The target was a DUF4240 domain-containing protein from Actinomycetes.

Target sequence: MSMWLNLAKIDGELLESVRAKPDLIGAIFSEDGQAPAGLPSETDMFGYDYQAFSVIAEARAEAEHEGEGWRTCYPWFAAAIGETGENDIEEYEFGYGPAFVLDPAQVAAIAKGLMAEGWGFGATRQSPGSGAYEGFEDLGPFYAAAARDGKAVVGGVS

Starting minibinder sequence: HSDKTPREQRRDALEYEILKLRVQIQKLEDKIAYVDFFVEMAKEKGEATDDFLKQAEETKASFRAQIAAVEAELKKVQDALAAL

The two are predicted to dock like this:
């Protein structure tokens, strides 16, 4: 059974609403809910196989850092996929753990941190490269666009 | 038992295609934003040579051309939906 990382770009007003009423996270990621105006559309979403991210990062850490844990090697990548735990919304269970949120300043820092870690996000330069990981290359662009637009991010693993 | 008529089913299909094309455009726009961030970091490191900057602009132009092609397809689907 695949674990799926879900991310959505959200406005600052919606971030404040999510913090006050975590149940709104369900509406953000559901097409059937009654939701306040300003919910993100599918163009604001990102999704990818969560375990594949770990496999890719672990392989790179093994190749480049002699087997140090990938979370130590790539803290910005870990933050981007919600692995730090520091921003968890404990009141909302996403499926495989709590949801998390990132404010616009954190999003901007992550976008730059992913670049600084040298991910590239085209499969051809600094990733293991595999057709099985289509969509991996969208993570960096997702955060860069979110940062450029001053957006926050909400996410979780389902 | 479906309550949808064939016309309603066709409308739903066209609306879904429009959504897919808009997602495709957004992913290309995200890649342009990615190039801009890459350029900004290169400038901060003093690594943004004239050749690097030229290649970045050519890459963005390629994404913009792809966006234009998807926008042309989006227009066709929107016209089909309006004709129902």
């Amino acid at each position: 059974m695949s674990m799926w990382l879900n991310l959505a770009k959200i406005d600052g007003e919606l971030l404040e609403s999510v913090r006050a009423k975590p149940d709104l996270i369900g509406a953000i990621f559901s097409e059937d809910g009654q939701a306040p105006a300003g919910l993100p559309s599918e163009t604001d979403m990102f999704g990818y196989d969560y375990q594949a991210f770990s496999v890719i990062a672990e392989a790179r850490a093994e190749a480049e850092h002699e087997g140090e844990g990938w979370r130590t090697c790539y803290p910005w990548f870990a933050a981007a996929i919600g692995e730090t735990g520091e921003n968890d919304i404990e009141e909302y269970e996403f499926g495989y753990g709590p949801a998390f949120v990132l404010d616009p300043a954190q999003v901007a820092a992550i976008a730059k941190g992913l670049m600084a870690e040298g991910w590239g996000f085209g499969a051809t330069r600094q990733s293991p490269g595999s057709g099985a990981y289509e969509g991996f290359e969208d993570l960096g662009p997702f955060y860069a666009a979110a940062a450029r637009d001053g957006k926050a991010v909400v996410g979780g693993v389902s | 038992h479906s309550d949808k008529t064939p016309r309603e089913q066709r409308r739903d299909a066209l609306e879904y295609e429009i959504l897919k094309l808009r997602v495709q455009i957004q992913k290309l726009e995200d890649k342009i934003a990615y190039v801009d961030f890459f350029v900004e970091m290169a400038k901060e490191k003093g690594e943004a040579t004239d050749d690097f900057l030229k290649q970045a602009e050519e890459t963005k132009a390629s994404f913009r051309a792809q966006i234009a092609a998807v926008e042309a397809e989006l227009k066709k689907v929107q016209d089909a939906l309006a004709a129902l």

All structures and binding outcomes described here were computed rather than measured.

The first mutant carried Y34I, in the binder's first helix. Y34 lay against target residues M115, G120, F121, G140, P141 and A144, and hydrogen-bonded to the backbone of G120. With Y34I, predicted binding went down sharply, and the starting sequence remained the working design. The mutant could not be placed reliably on the target. A short, branched isoleucine probably could not span the surface that the tyrosine had covered.

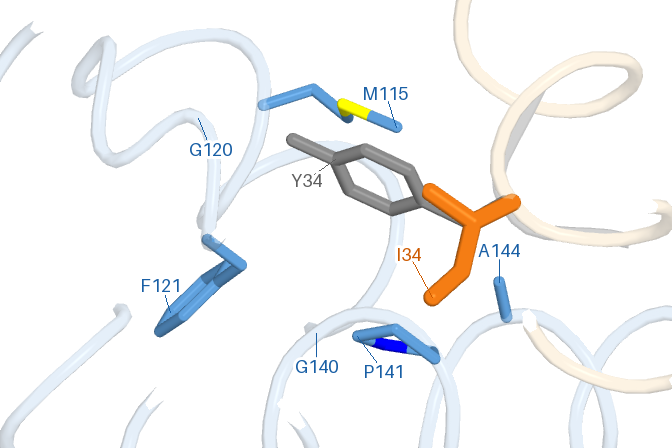
Y34I laid onto the earlier pose, with the old side chain in gray, the new one in orange, and target residues M115, G120, F121, G140, P141 and A144 in blue. Dashes in these pictures mark polar contacts in a single prediction; the text counts only contacts that most of the models share.

L19Y changed a leucine earlier in the same helix that rested on the target's E42. Due to this swap, the modelled interaction was severely undermined, and leucine was kept. No dependable bound arrangement emerged. The site may have had difficulty accommodating a large, rigid ring.

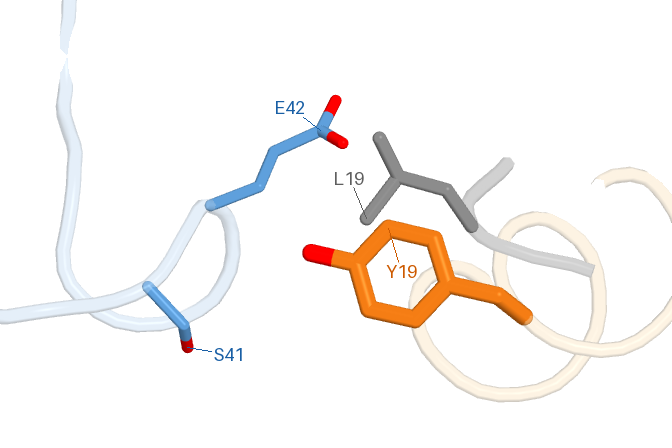
L19Y beside target residues S41 and E42.

K27H replaced a first-helix lysine that formed a salt bridge with the target's D138. Introducing it was predicted to lower binding greatly, so K27 stayed. The mutant's position on the target was uncertain. Histidine is shorter than lysine and mostly uncharged at neutral pH, which likely made it a poor partner for the aspartate.

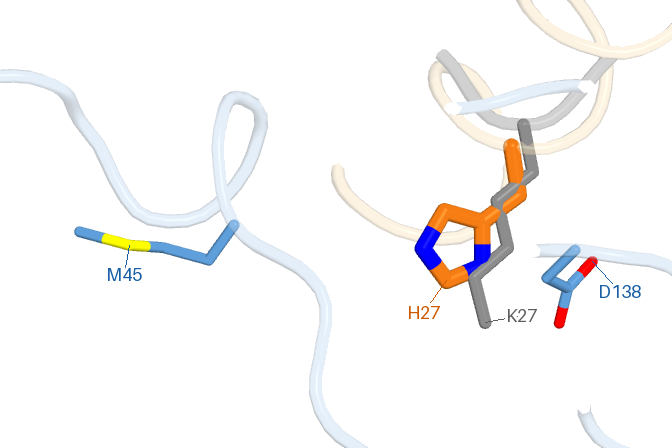
K27H with target residues M45 and D138.

F38A removed a ring that touched the target's M115, one helical turn beyond the binder's Y34. For this mutant, predicted binding went up, and it became the working design. A38 still touched M115 and also met the target's F121, as did the binder's F52. In exchange, Y34 lost its hydrogen bond to G120, and binder residues D30 and A33 lost their packing against the target's A145. A smaller side chain may have let the binder settle more comfortably around F121.

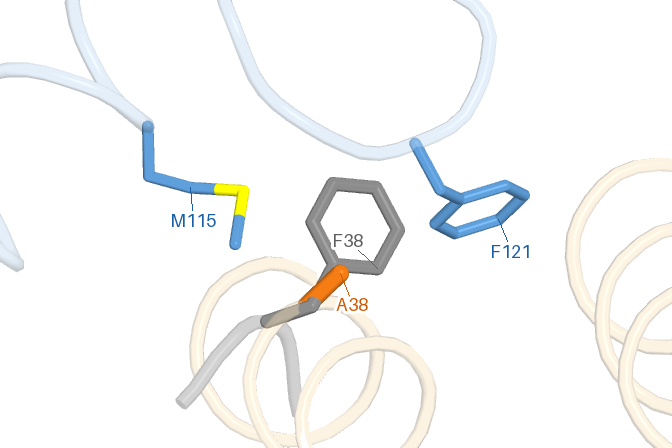
F38A with target residues M115 and F121.

L19N put a polar amide in place of the leucine lying against the target's E42. The modelled interaction was essentially undisturbed by the swap, and the working design retained L19. N19 kept the contact with E42 and added a hydrogen bond to it. Taken with the tyrosine result, this suggested that modest size mattered more here than hydrophobicity.

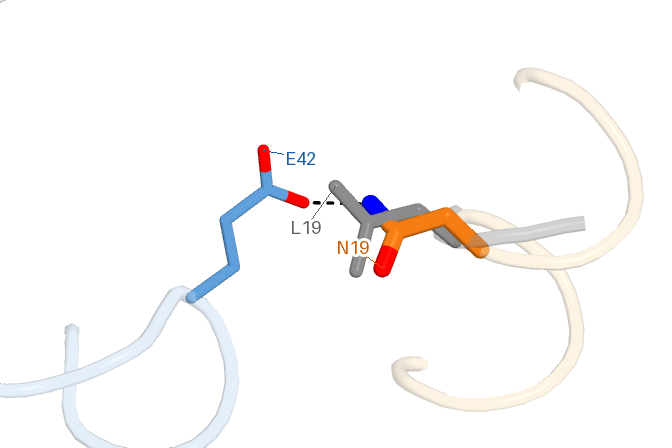
L19N next to target residue E42.

D30E lengthened a first-helix aspartate that, in the working design, only grazed the target's P141, A145 and R148. Introducing it left predicted binding about where it was, and it was not adopted. E30 formed a salt bridge with the target's K9 and lay against P141 and A145. Elsewhere, the binder's K27 gained a hydrogen bond to the backbone of target M45, while its F52 parted from F121. The gains and the loss may have offset each other.

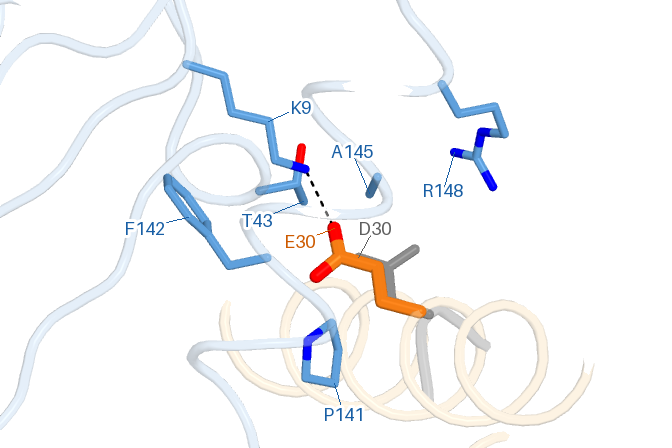
D30E among target residues K9, T43, P141, F142, A145 and R148.

A38S added a hydroxyl to the alanine touching the target's M115 and F121. Computed binding stayed roughly put, and alanine was retained. Serine preserved those contacts and hydrogen-bonded to the backbone of F121. Either small residue seemed to fit, with the new bond perhaps only repaying the cost of taking the hydroxyl out of water.

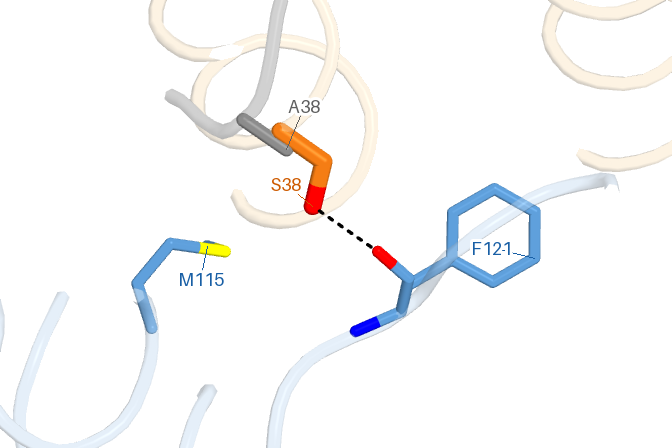
A38S with target residues M115 and F121.

D30Y placed an aromatic ring where the aspartate brushed the target's P141, A145 and R148. Due to D30Y, the predicted interaction was badly undermined, and the swap was dropped. Y30 lay against P141 and A145 and hydrogen-bonded to the target's K9 and T43, the latter through its backbone. However, the binder shifted: its V35 and F52 left the target's F121, while Y34 gained contact there. Fitting the tyrosine in apparently cost more than its hydrogen bonds returned.

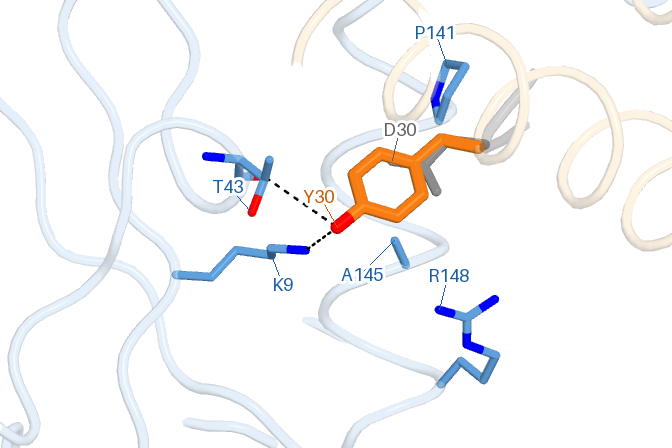
D30Y among target residues K9, T43, P141, A145 and R148.

D30W exchanged the same lightly engaged aspartate for tryptophan. Introducing it lowered predicted binding, so the working design was unchanged. W30 contacted the target's F46, P141, F142 and A145. Binder residues K31 and Y34 gained contact with F121, and A33 with A145, but K31 lost a salt bridge to D138, V23 left E42, and F52 left F121. As with tyrosine, bulk here seemed to win local contacts at the expense of others along the interface.

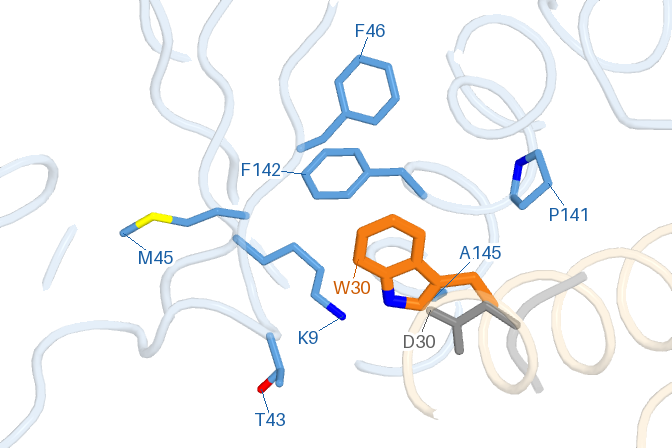
D30W with target residues including F46, P141, F142 and A145.

V23F enlarged a first-helix valine that sat against the target's E42. For this mutant, computed binding went down, and valine was kept. F23 reached both E42 and the neighboring T43, but the binder's L19 lost its contact with E42. The ring may have crowded out the leucine one turn away, while offering little to a polar loop.

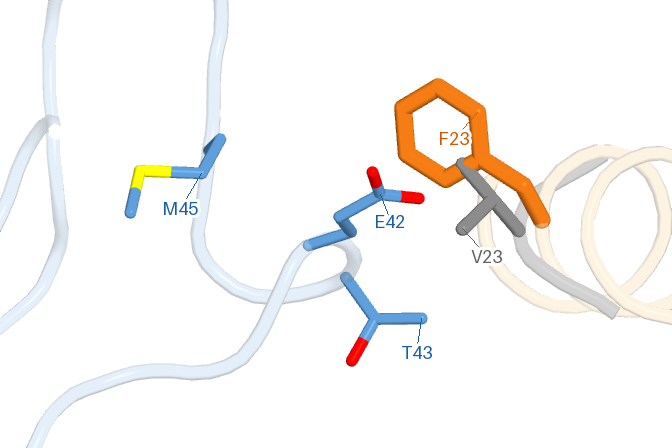
V23F beside target residues E42, T43 and M45.

D30N traded the aspartate skimming the target's P141, A145 and R148 for a neutral amide of nearly the same shape. Due to this swap, the modelled interaction was greatly reinforced, and N30 joined A38 in the working design. N30 settled against P141 and A145, the binder's A33 regained A145, and its K31 and Y34 met F121 as F52 moved off. Removing the charge without adding bulk probably made it easier to cover the nonpolar proline and alanine, since an amide sheds water more readily than a carboxylate.

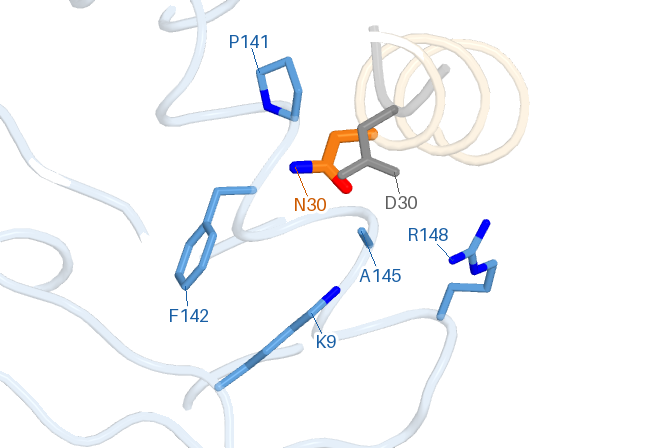
D30N among target residues K9, P141, F142, A145 and R148.

Y34V shortened the tyrosine spanning the target's M115, G120, F121, G140, P141 and A144. Introducing valine was predicted to lower binding steeply, and Y34 stayed. V34 no longer reached G120 or G140, and binder residues F37 and A38 came away from M115. New contacts from the binder's A33 to A144 and from its E44 to the target's K112 did not compensate. Together with Y34I, this suggested that the site needed the tyrosine's reach and flat face, which can lie close to glycine backbone.

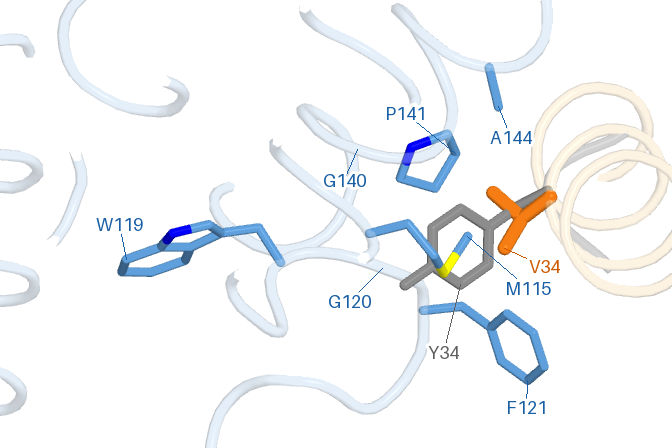
Y34V with target residues including M115, G120, F121, G140, P141 and A144.

F37K substituted lysine for a first-helix phenylalanine nestled among the target's A111, K112, M115 and A144. With this swap, predicted binding fell sharply, and it was not carried forward. The mutant had no trustworthy placement from which to read contacts. A positive charge was probably unwelcome in a largely nonpolar site bordered by K112.

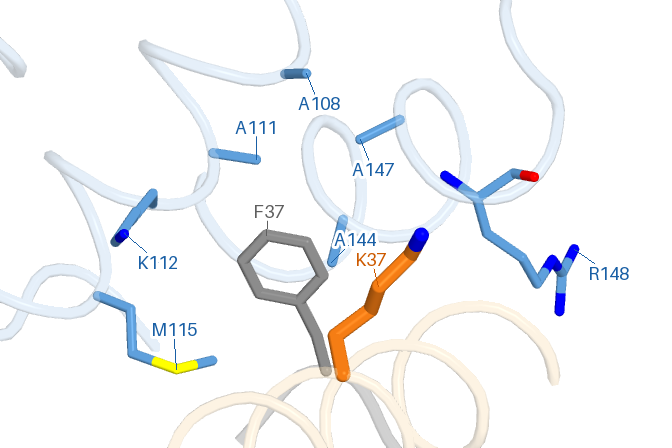
F37K laid onto the earlier pose, with target residues including A111, K112, M115 and A144.

Q26N trimmed one methylene from a first-helix glutamine that touched the target's T43. The computed interaction was largely undisturbed by the change, and Q26 remained. N26 still touched T43 and added a hydrogen bond to its backbone. This loop appeared to accept an amide of either length.

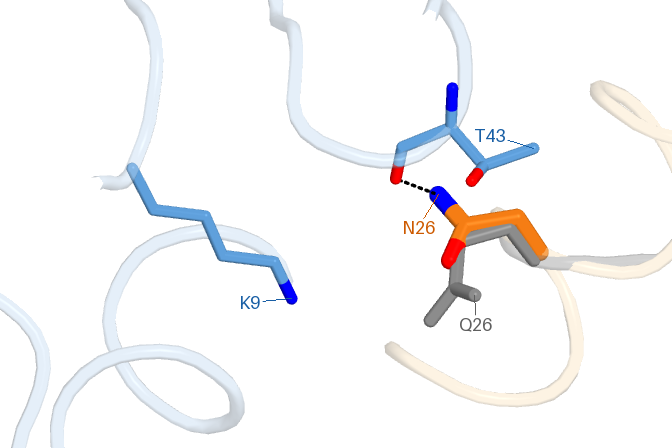
Q26N near target residues K9 and T43.

F37W expanded the ring lying on the target's helical residues A111, K112, M115 and A144. Introducing tryptophan lowered predicted binding, and the mutant was set aside. W37 touched the same residues, and the binder's F52 and T59 gained contact with F121. Farther back along the first helix, however, K27 lost its salt bridge to D138, N30 left A145, and K31 left F121. The larger ring may have levered the helix away from those partners.

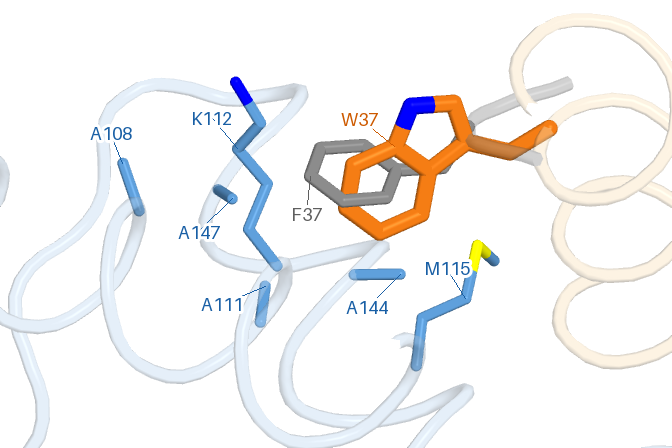
F37W among target residues A108, A111, K112, M115, A144 and A147.

F37L gave the same position, facing the target's A111, K112, M115 and A144, a smaller aliphatic side chain. With F37L, predicted binding went up, and the swap entered the working design. L37 kept all of the phenylalanine's partners, while the binder's A33 gained contact with A144 and its E44 formed a salt bridge with K112. Leucine probably supplied the nonpolar surface this site needed while letting the helices sit closer together.

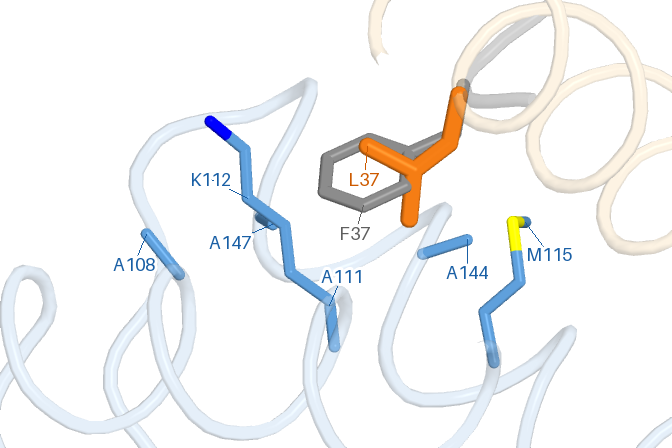
F37L among target residues A108, A111, K112, M115, A144 and A147.

F63L altered a phenylalanine in the binder's second helix that leaned on the target's F121. Introducing it left predicted binding about the same, and F63 was retained. L63 also touched F121, suggesting that this contact did not depend on an aromatic ring.

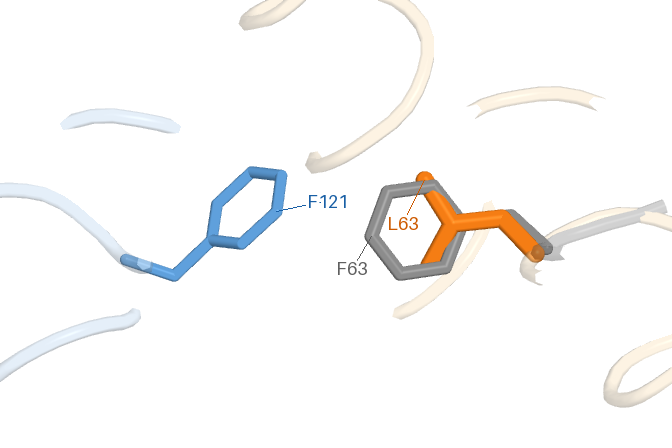
F63L beside target residue F121.

The best design overall carried D30N/F37L/F38A. It was predicted to bind far better than the starting sequence, and its interface was modelled with confidence.

Final sequence: HSDKTPREQRRDALEYEILKLRVQIQKLENKIAYVDLAVEMAKEKGEATDDFLKQAEETKASFRAQIAAVEAELKKVQDALAAL

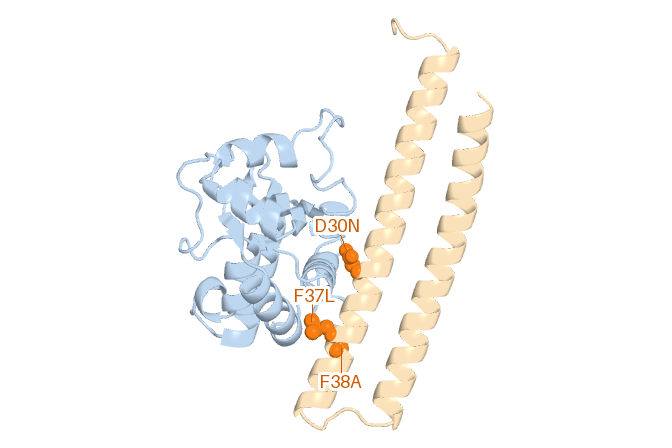
The whole final complex, with the target in pale blue, the binder in pale orange, and the side chains changed by D30N/F37L/F38A as orange spheres.

Against this target, the predictions favored a binder whose first helix lay along the largely nonpolar surface around the target's M115, F121, P141 and A144. At the center, they preferred tyrosine at binder position 34, a compact neutral amide at 30, a medium-sized hydrophobic residue such as leucine at 37, and a small residue, alanine or serine, at 38. Lysine at 27 supplied a partner for the target's D138. Toward the edges there was more latitude: leucine or asparagine served at 19, either amide at 26, and phenylalanine or leucine at 63.

The predictions disfavored aromatic bulk at binder positions 19, 23 and 30, histidine at 27, short branched residues at 34, and lysine or tryptophan at 37. An added hydrogen bond or salt bridge was no guarantee of improvement. The favored swaps instead removed charge or excess bulk where the binder met nonpolar parts of the target.